A protein surface that mixes charged and oily side chains poses an awkward problem: a binder must cover the greasy parts without stranding a charge away from water. This site, on a PIN family toxin from a toxin-antitoxin system in Pseudomonadota, presented such a mixture, mostly along helices. The binder was a nanobody. All structures and binding changes here were computed by a model rather than measured.

The target: MKVFLDTNVLVSALTTRGLCTELFEAVLQAHDLLISESVIVELERILPEKMGQPKTITKNFVALLRTEAQLVSGTAPFPSLPDADDEPIVASAIAGQAQVFVTGDKALLELQRVEHLAMISPRQFWEMCITNRYL

The starting nanobody: EVQVVESGGGLVQPGGSLRLSCAASGFTLQDLLVFMGWYRQAPGNQHERVAIIFSGGSTYYPDSVKGRFTISRDNAKNTGYLQMNSLKSEDTAVYYCAARSLLIGAEPYWGQGTQVTVSS

The predicted pose of the binder on its target:
């Protein structure tokens, strides 16, 4: 399926050895990864500055994403969301025809759906992979 | 040089067991964003995924082998394993180990394969 991964999911995938790491590996194995350029820019800022990742590791991860993912971009008008900063990112996922938007953001998860795009947690996506044999 | 080498294939009767090994060199199986899997190919067919172990230790098996096959790894030996129990004639194939280090490159490192033959 077409899966859009939020910035914080990708940060967790690189910086932990938990659910988001295995979810990211599963997406690359069996799904179509979608991200936006804004996610890439945000990762380049966050990983070295806030998470203390070496610049080389950040570059390699960004290179992996540019190789493996489809970069998508949405245009106005954007959906109206509780946080205006989320509007372009969610619009990009919609424009790329993502079926699911994987996020840990509780405000987005409470929406459950924006247009045809399902807002799901990392755990919900992982359980869907295991139960529905999407690996 | 990065490589994986399979061993442990052979001829076995139906209901028998085999243990395959996958020795890795040139990278560490416990490195960040490294996962490995076992694949098989019978003549005339495409590769079938039979077991995956993810970097966090979670495993995946298709229904055709679930409950009979077990993937594991020994990080101290830098070696992966596939324990195959209750073997059936339809399990006859060349078995391949593949490992992928996502931060080094996009392509998996494949072994040369080991033959498993299950015959009555």
């Amino acid at each position: 399926m077409k899966v859009f991964l939020d910035t914080n999911v990708l940060v967790s995938a690189l910086t932990t050895r938990g659910l988001c790491t295995e979810l990211f590996e599963a997406v690359l194995q069996a799904h179509d990864l979608l991200i936006s350029e804004s996610v890439i820019v945000e990762l380049e800022r966050i990983l070295p500055e806030k998470m203390g990742q070496p610049k080389t590791i950040t570059k390699n991860f960004v290179a992996l994403l540019r190789t493996e993912a489809q970069l998508v971009s949405g245009t106005a008008p954007f959906p109206s969301l509780p946080d205006a900063d989320d509007e372009p990112i969610v619009a990009s996922a919609i424009a790329g025809q993502a079926q699911v938007f994987v996020t840990g953001d509780k405000a987005l998860l409470e929406l459950q759906r924006v247009e045809h795009l399902a807002m799901i947690s990392p755990r919900q996506f992982w359980e869907m992979c295991i139960t529905n044999r999407y690996l | 040089e990065v490589q994986v080498v399979e061993s442990g294939g052979g001829l076995v009767q139906p209901g028998g067991s085999l243990r395959l090994s996958c020795a890795a060199s040139g990278f560490t199986l416990q490195d960040l964003l490294v996962f490995m899997g076992w694949y098989r190919q019978a003549p005339g067919n495409q590769h079938e995924r039979v077991a995956i172990i993810f970097s966090g230790g979670s495993t995946y098996y298709p229904d055709s082998v679930k409950g009979r096959f077990t993937i594991s790894r020994d990080n101290a030996k830098n070696t992966g394993y596939l324990q195959m129990n209750s073997l059936k004639s339809e399990d006859t194939a060349v078995y391949y180990c593949a490992a992928r280090s996502l931060l080094i490159g996009a392509e998996p490192y494949w072994g040369q394969g080991t033959q498993v033959t299950v015959s009555s």

Numbering runs sequentially along each chain, without an antibody scheme. Each round mutated the best nanobody so far, called the parent, and only a predicted improvement replaced it.

Round 1 changed glutamine 30 to tryptophan and valine 34 to arginine in CDR1, the first binding loop. Gln30's backbone had hydrogen-bonded to the target's Arg17, while Val34 grazed its Glu25. After both mutations, the binder was predicted to bind more loosely. The model found no reliable placement for it, and neither mutation could be blamed alone.

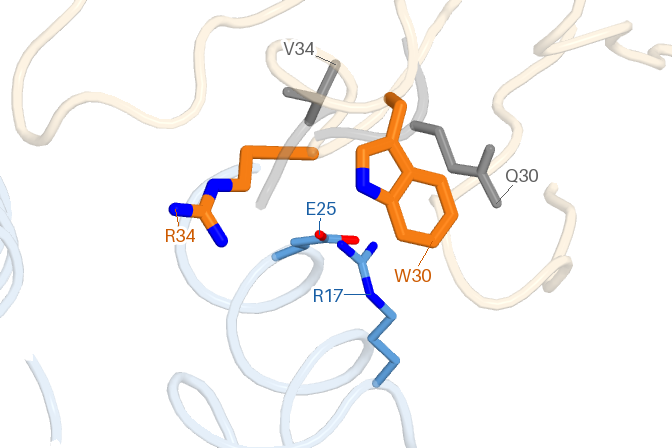
Valine 34 to arginine and glutamine 30 to tryptophan, overlaid on the parent's pose, with old side chains gray, new ones orange, and target Arg17 and Glu25 blue. Only one of the repeated predictions is pictured each time, with dashes for its possible hydrogen bonds; the discussion ignores those that don't recur across predictions.

Round 2 changed leucine 32 to isoleucine, where CDR1 rested against the target's Leu14 and Arg17. For this variant, the modelled interface bound about as well. Isoleucine kept both contacts, as might be expected of an equally large, oily side chain.

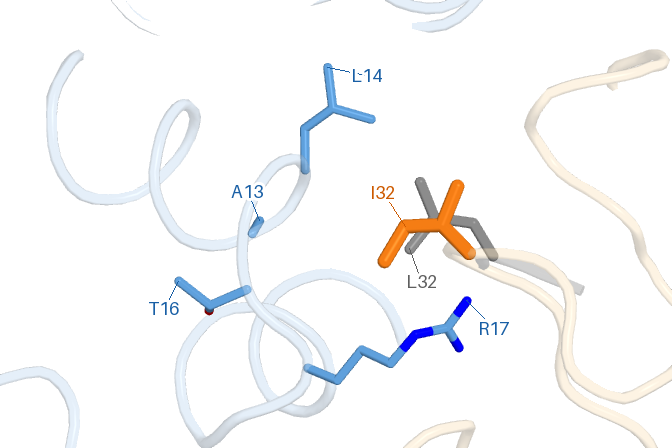
Leucine 32 to isoleucine, with target Ala13, Leu14, Thr16 and Arg17.

Round 3 paired aspartate 31 to proline in CDR1 with glycine 57 to arginine in CDR2. Asp31 had brushed the target's Arg17, and Gly57's backbone had hydrogen-bonded to its Glu22. The variant was expected to roughly equal the parent. Pro31 settled against Arg17, but Arg57 hardly reached Glu22, and backbone hydrogen bonds from binder positions 30, 57 and 58 disappeared. Gains and losses may have cancelled.

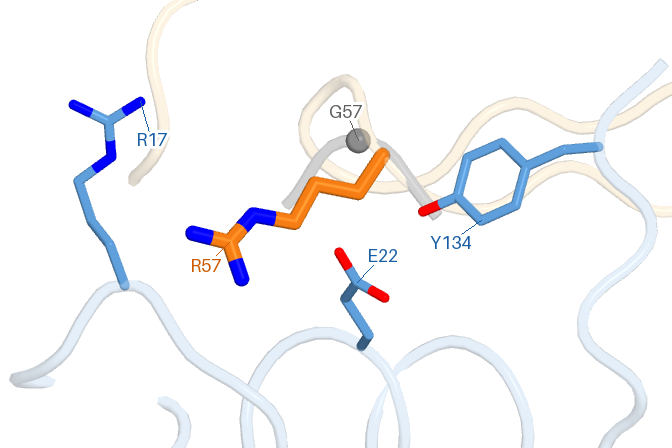
Glycine 57 to arginine, with target Arg17, Glu22 and Tyr134.

Round 4 changed leucine 102 to tyrosine, where CDR3 lay against the target's Leu28 and Leu64. In this binder, the mutation was a predicted improvement, and it was kept. Tyr102 met the same leucines, and its broad ring perhaps covered them better, even though binder Leu32 lost target Leu14 and binder Phe35 lost target Glu25.

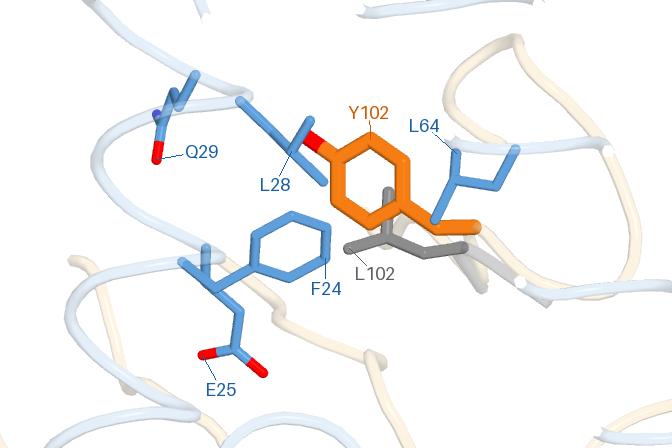
Leucine 102 to tyrosine, with target Phe24, Glu25, Leu28, Gln29 and Leu64.

Round 5 changed leucine 32, still touching the target's Arg17, to aspartate. This pushed predicted binding sharply downward. No trustworthy pose emerged. Although aspartate can pair with arginine, this spot probably needed nonpolar contact more than an opposite charge.

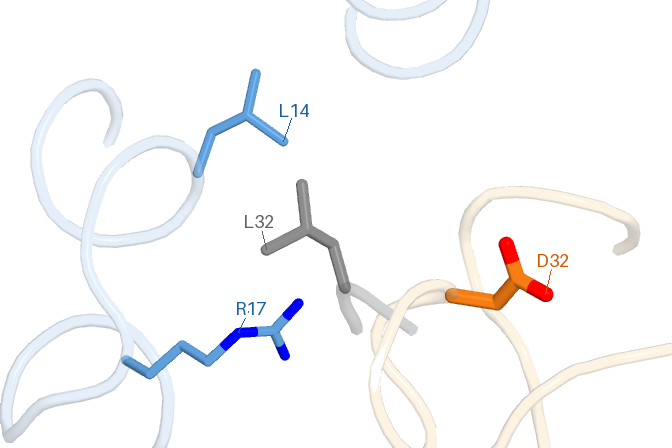
Leucine 32 to aspartate, overlaid on the parent's pose, with target Leu14 and Arg17.

Round 6 changed leucine 32 to serine, at the same contact with target Arg17. Afterward, the binder was expected to hold on more loosely. Ser32 only skimmed the target's surface around Leu14 and Arg17, presumably being too small and polar to replace leucine.

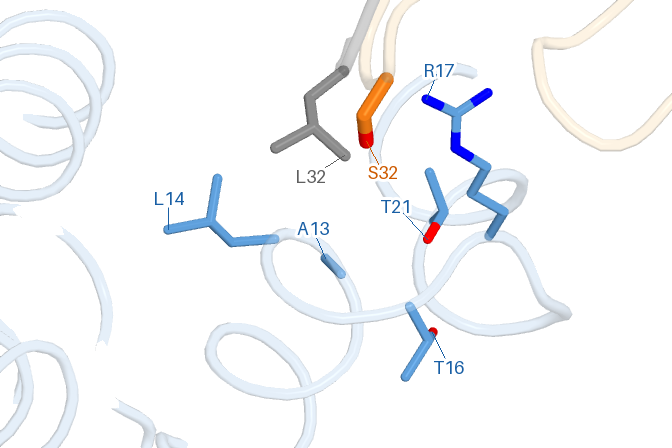
Leucine 32 to serine, with target Ala13, Leu14, Thr16, Arg17 and Thr21.

Round 7 changed tyrosine 60 to phenylalanine, removing a hydroxyl from a CDR2 ring that touched the target's Leu135. The computed interface bound much as before. Phe60 lay against target Arg133 and Leu135, suggesting that the hydroxyl had added little. The parent kept its tyrosine.

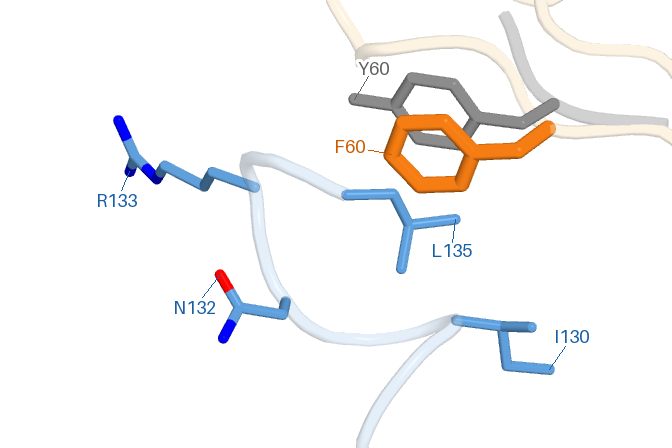
Tyrosine 60 to phenylalanine, with target Ile130, Asn132, Arg133 and Leu135.

Round 8 changed phenylalanine 35 to isoleucine in CDR1, where the ring had leaned on the target's Gln29. Given this mutation, the variant was expected to far surpass the parent, and it took over. Ile35 reached both Glu25 and Gln29 on the target, and the binder's Leu33 also gained contact with Glu25. The smaller, branched side chain probably let the loop fit more snugly against the helix.

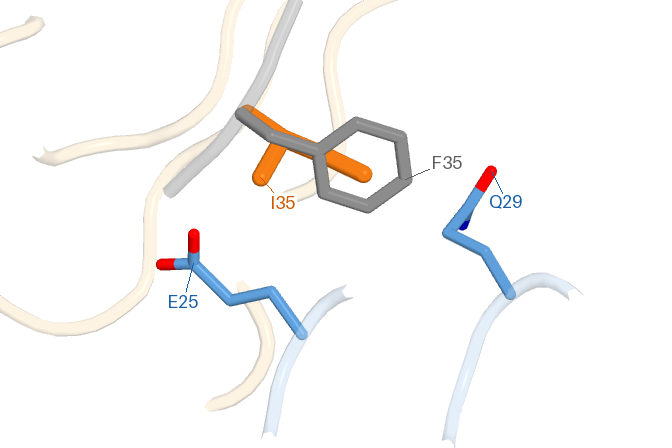
Phenylalanine 35 to isoleucine, with target Glu25 and Gln29.

Round 9 combined glutamine 30 to tryptophan with leucine 32 to aspartate. Both old residues had contacted the target's Arg17, Gln30 through its backbone. Together the mutations were a large setback for predicted binding. The pose was uncertain, but aspartate's showing in round 5 suggested that it could account for much of the loss.

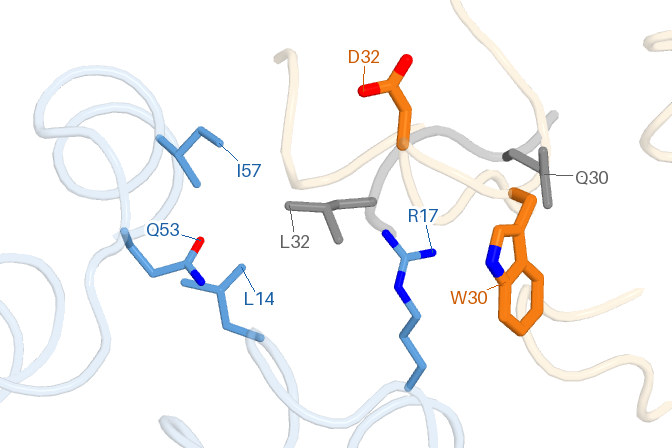
Leucine 32 to aspartate and glutamine 30 to tryptophan, with target Leu14, Arg17, Gln53 and Ile57.

Round 10 repeated tyrosine 60 to phenylalanine, in a parent whose Tyr60 touched the target's Arg133 and Leu135. This time it pushed computed binding upward and was kept. Phe60 nestled against target Trp126, Ile130 and Leu135, a greasy cluster suited to a ring without a hydroxyl, although binder Lys66 came near the like-charged target Arg133. Only position 35 had changed since round 7, so Ile35 may have altered how the ring was seated.

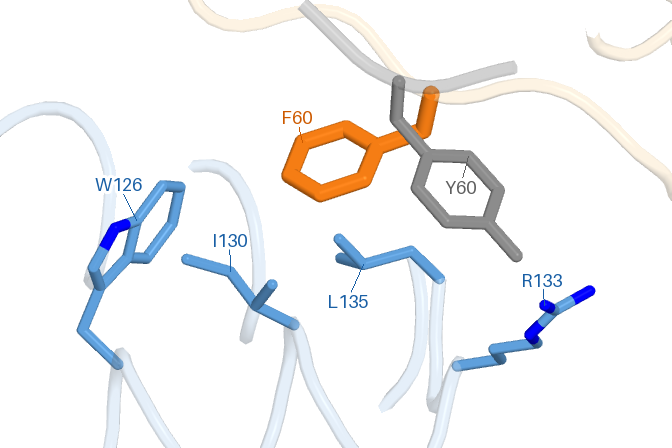
Tyrosine 60 to phenylalanine, with target Trp126, Ile130, Arg133 and Leu135.

Round 11 changed isoleucine 52 to arginine, where CDR2 pressed on the target's Gln29. After this mutation, the binder was predicted to bind less tightly. Arg52 hydrogen-bonded to Gln29 and to the backbone of target Leu135, but those bonds probably did not repay the lost packing and the cost of pulling a charge from water.

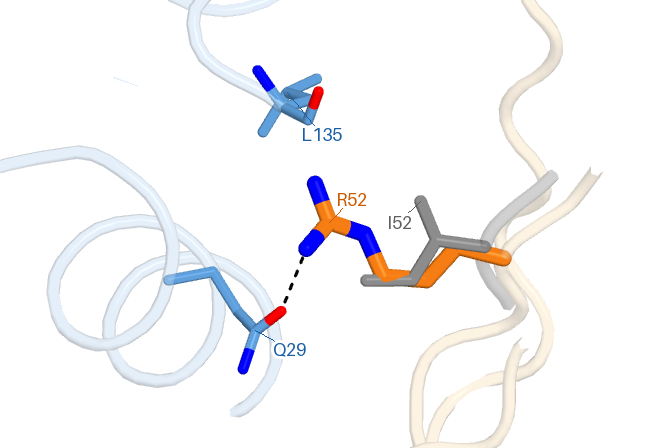
Isoleucine 52 to arginine, with target Gln29 and Leu135.

Round 12 changed serine 55 to aspartate in CDR2. Ser55 had hydrogen-bonded to the target's Glu25 through both backbone and hydroxyl. For this variant, the modelled interface bound far worse. Asp55 kept the backbone bond, touched target Thr21 and formed a salt bridge with target Arg17. However, it replaced a hydrogen-bond donor with a negative charge beside Glu25, which likely outweighed those gains.

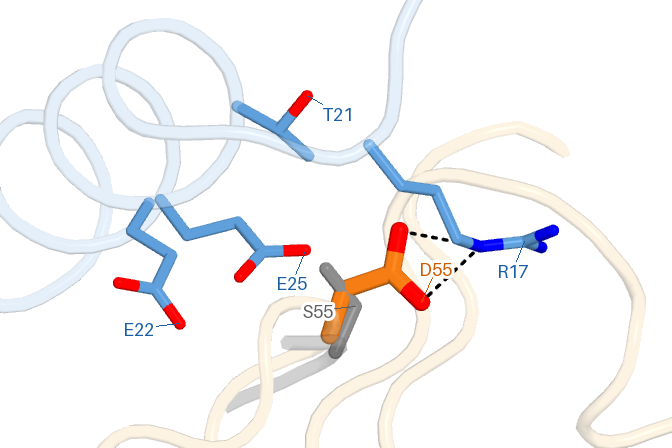
Serine 55 to aspartate, with target Arg17, Thr21, Glu22 and Glu25.

Round 13 combined leucine 32 to isoleucine with arginine 100 to asparagine in CDR3. Leu32 had touched the target's Arg17, and Arg100 had formed a salt bridge with its Glu68. The variant was expected to surpass the parent, and both mutations were carried forward. Ile32 contacted target Leu14, Arg17 and Thr21, while Asn100 hydrogen-bonded to target Gln29. The binder's Leu103 also gained target Leu14 and Ile57, and its Ala106 met Glu68. Isoleucine alone had been neutral in an earlier parent, so the benefit could have come from Asn100, the combination or the changed background.

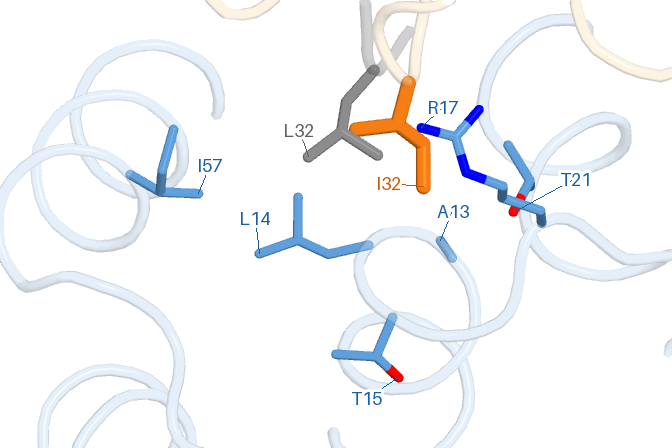
Leucine 32 to isoleucine, with target Ala13, Leu14, Thr15, Arg17, Thr21 and Ile57.

Round 14 changed isoleucine 32 to threonine and tyrosine 102 to lysine. Ile32 had touched the target's Leu14, Arg17 and Thr21, while Tyr102 covered its Leu28 and Leu64 and hydrogen-bonded to its Gln29. The pair was a severe predicted setback. The model could not place the variant with confidence. Both mutations made greasy contacts more polar, so either might have hurt.

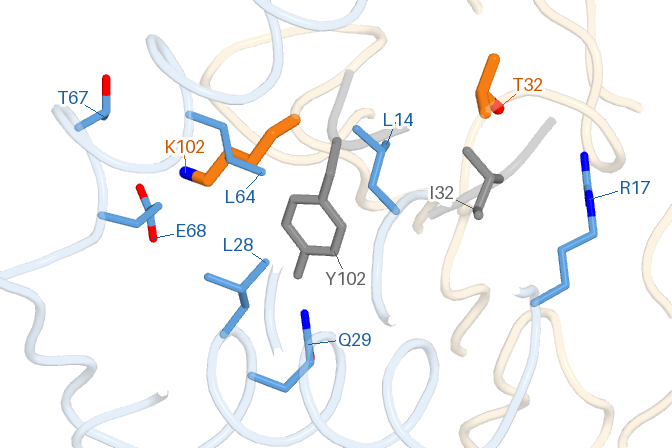
Tyrosine 102 to lysine and isoleucine 32 to threonine, overlaid on the parent's pose, with target Leu14, Arg17, Leu28, Gln29, Leu64, Thr67 and Glu68.

Round 15 changed phenylalanine 54 to glutamate in CDR2, where the ring had sat among the target's Glu22, Ala26, Trp126 and Leu135. This drove predicted binding steeply downward. There was no dependable structure to inspect, but losing the ring and putting an acid near Glu22 were plausible causes.

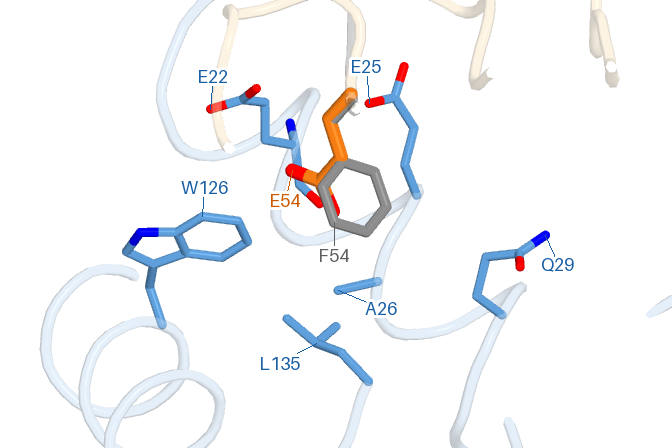
Phenylalanine 54 to glutamate, overlaid on the parent's pose, with target Glu22, Glu25, Ala26, Gln29, Trp126 and Leu135.

Round 16 changed isoleucine 35, which touched the target's Glu25 and Gln29, to leucine, along with phenylalanine 54 to leucine in the patch just described. Afterward, the binder was predicted to bind about as before. Both leucines kept the old contacts except target Ala26, suggesting that these positions tolerated some variety in nonpolar shape.

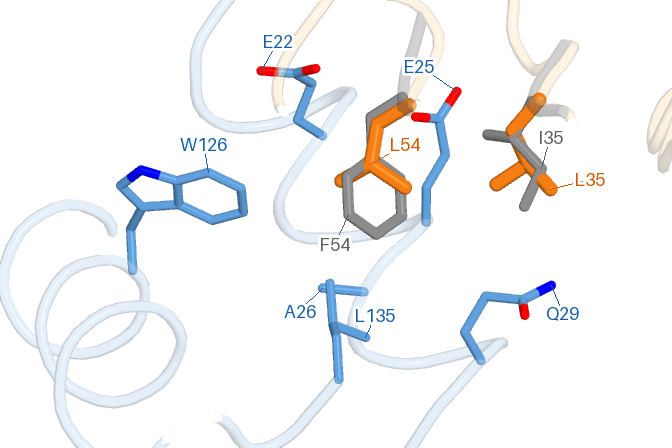
Phenylalanine 54 to leucine and isoleucine 35 to leucine, with target Glu22, Glu25, Ala26, Gln29, Trp126 and Leu135.

Round 17 paired glycine 57 to lysine with leucine 103 to valine. Gly57's backbone had bonded to the target's Glu22. Leu103, in CDR3, had lain against target Leu14, Ile57 and Phe61, with a backbone hydrogen bond to Asn60. The modelled interface bound worse. Lys57 kept its backbone bond, whereas Val103 merely brushed Asn60, making lost packing a plausible cause, though neither mutation was tested alone.

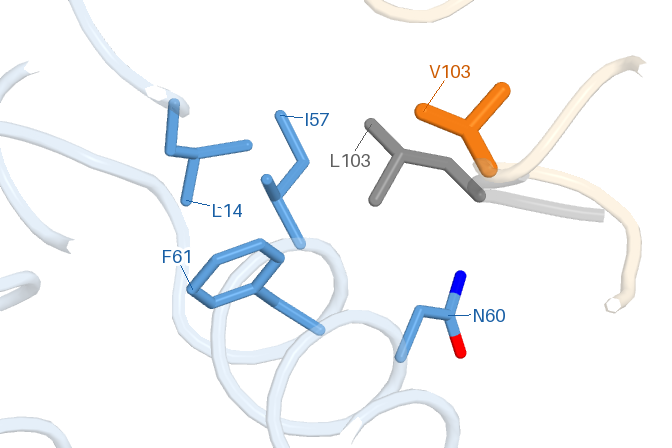
Leucine 103 to valine, with target Leu14, Ile57, Asn60 and Phe61.

Round 18 changed glutamine 30, whose backbone bonded to the target's Arg17, to serine. The variant was expected to about equal the parent, which stayed in place. Ser30 made the same bond, presumably because it needed no help from the glutamine side chain.

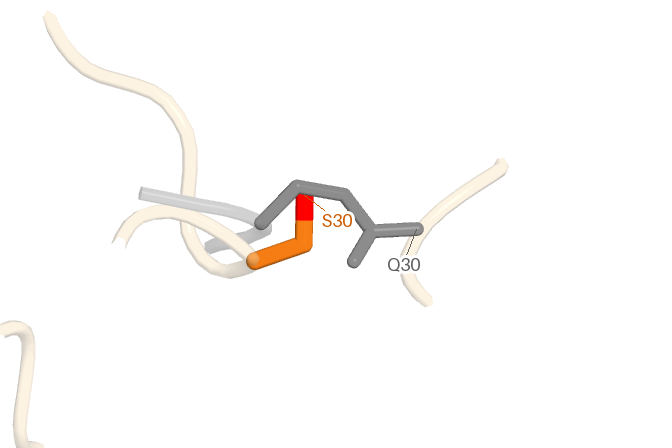
Glutamine 30 to serine, with no target residue near enough to draw.

The best design was therefore the round 13 variant, predicted to bind far better than the start. It carried leucine 32 to isoleucine, phenylalanine 35 to isoleucine, tyrosine 60 to phenylalanine, arginine 100 to asparagine and leucine 102 to tyrosine.

Its sequence: EVQVVESGGGLVQPGGSLRLSCAASGFTLQDILVIMGWYRQAPGNQHERVAIIFSGGSTFYPDSVKGRFTISRDNAKNTGYLQMNSLKSEDTAVYYCAANSYLIGAEPYWGQGTQVTVSS

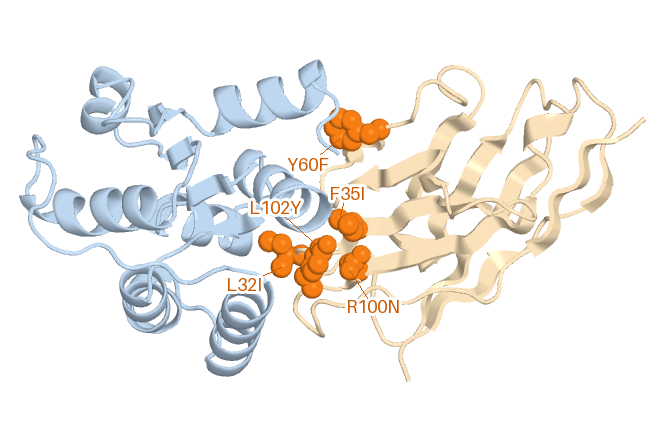
The final complex, with the target pale blue, the binder pale orange and side chains that differ from the start as orange spheres.

The predictions favored well-fitted nonpolar side chains across the binder's loops. In CDR1, that meant leucine or isoleucine at 32 and a branched aliphatic residue rather than phenylalanine at 35. In CDR2, it meant isoleucine at 52, phenylalanine or leucine at 54 and, with Ile35 present, phenylalanine at 60. In CDR3, Tyr102 and probably Leu103 served the target's oily patches best, while Asn100 was favored in company with Ile32.

The polar anchor was the binder's stretch from Ser55 to Ser58, which offered uncharged hydrogen bonds to the target's Glu22 and Glu25. The predictions argued against acids at binder positions 32, 54 and 55, serine at 32 and arginine at 52. On this surface, a new salt bridge or hydrogen bond was no guarantee of better modelled binding when it came with lost packing or a nearby like charge.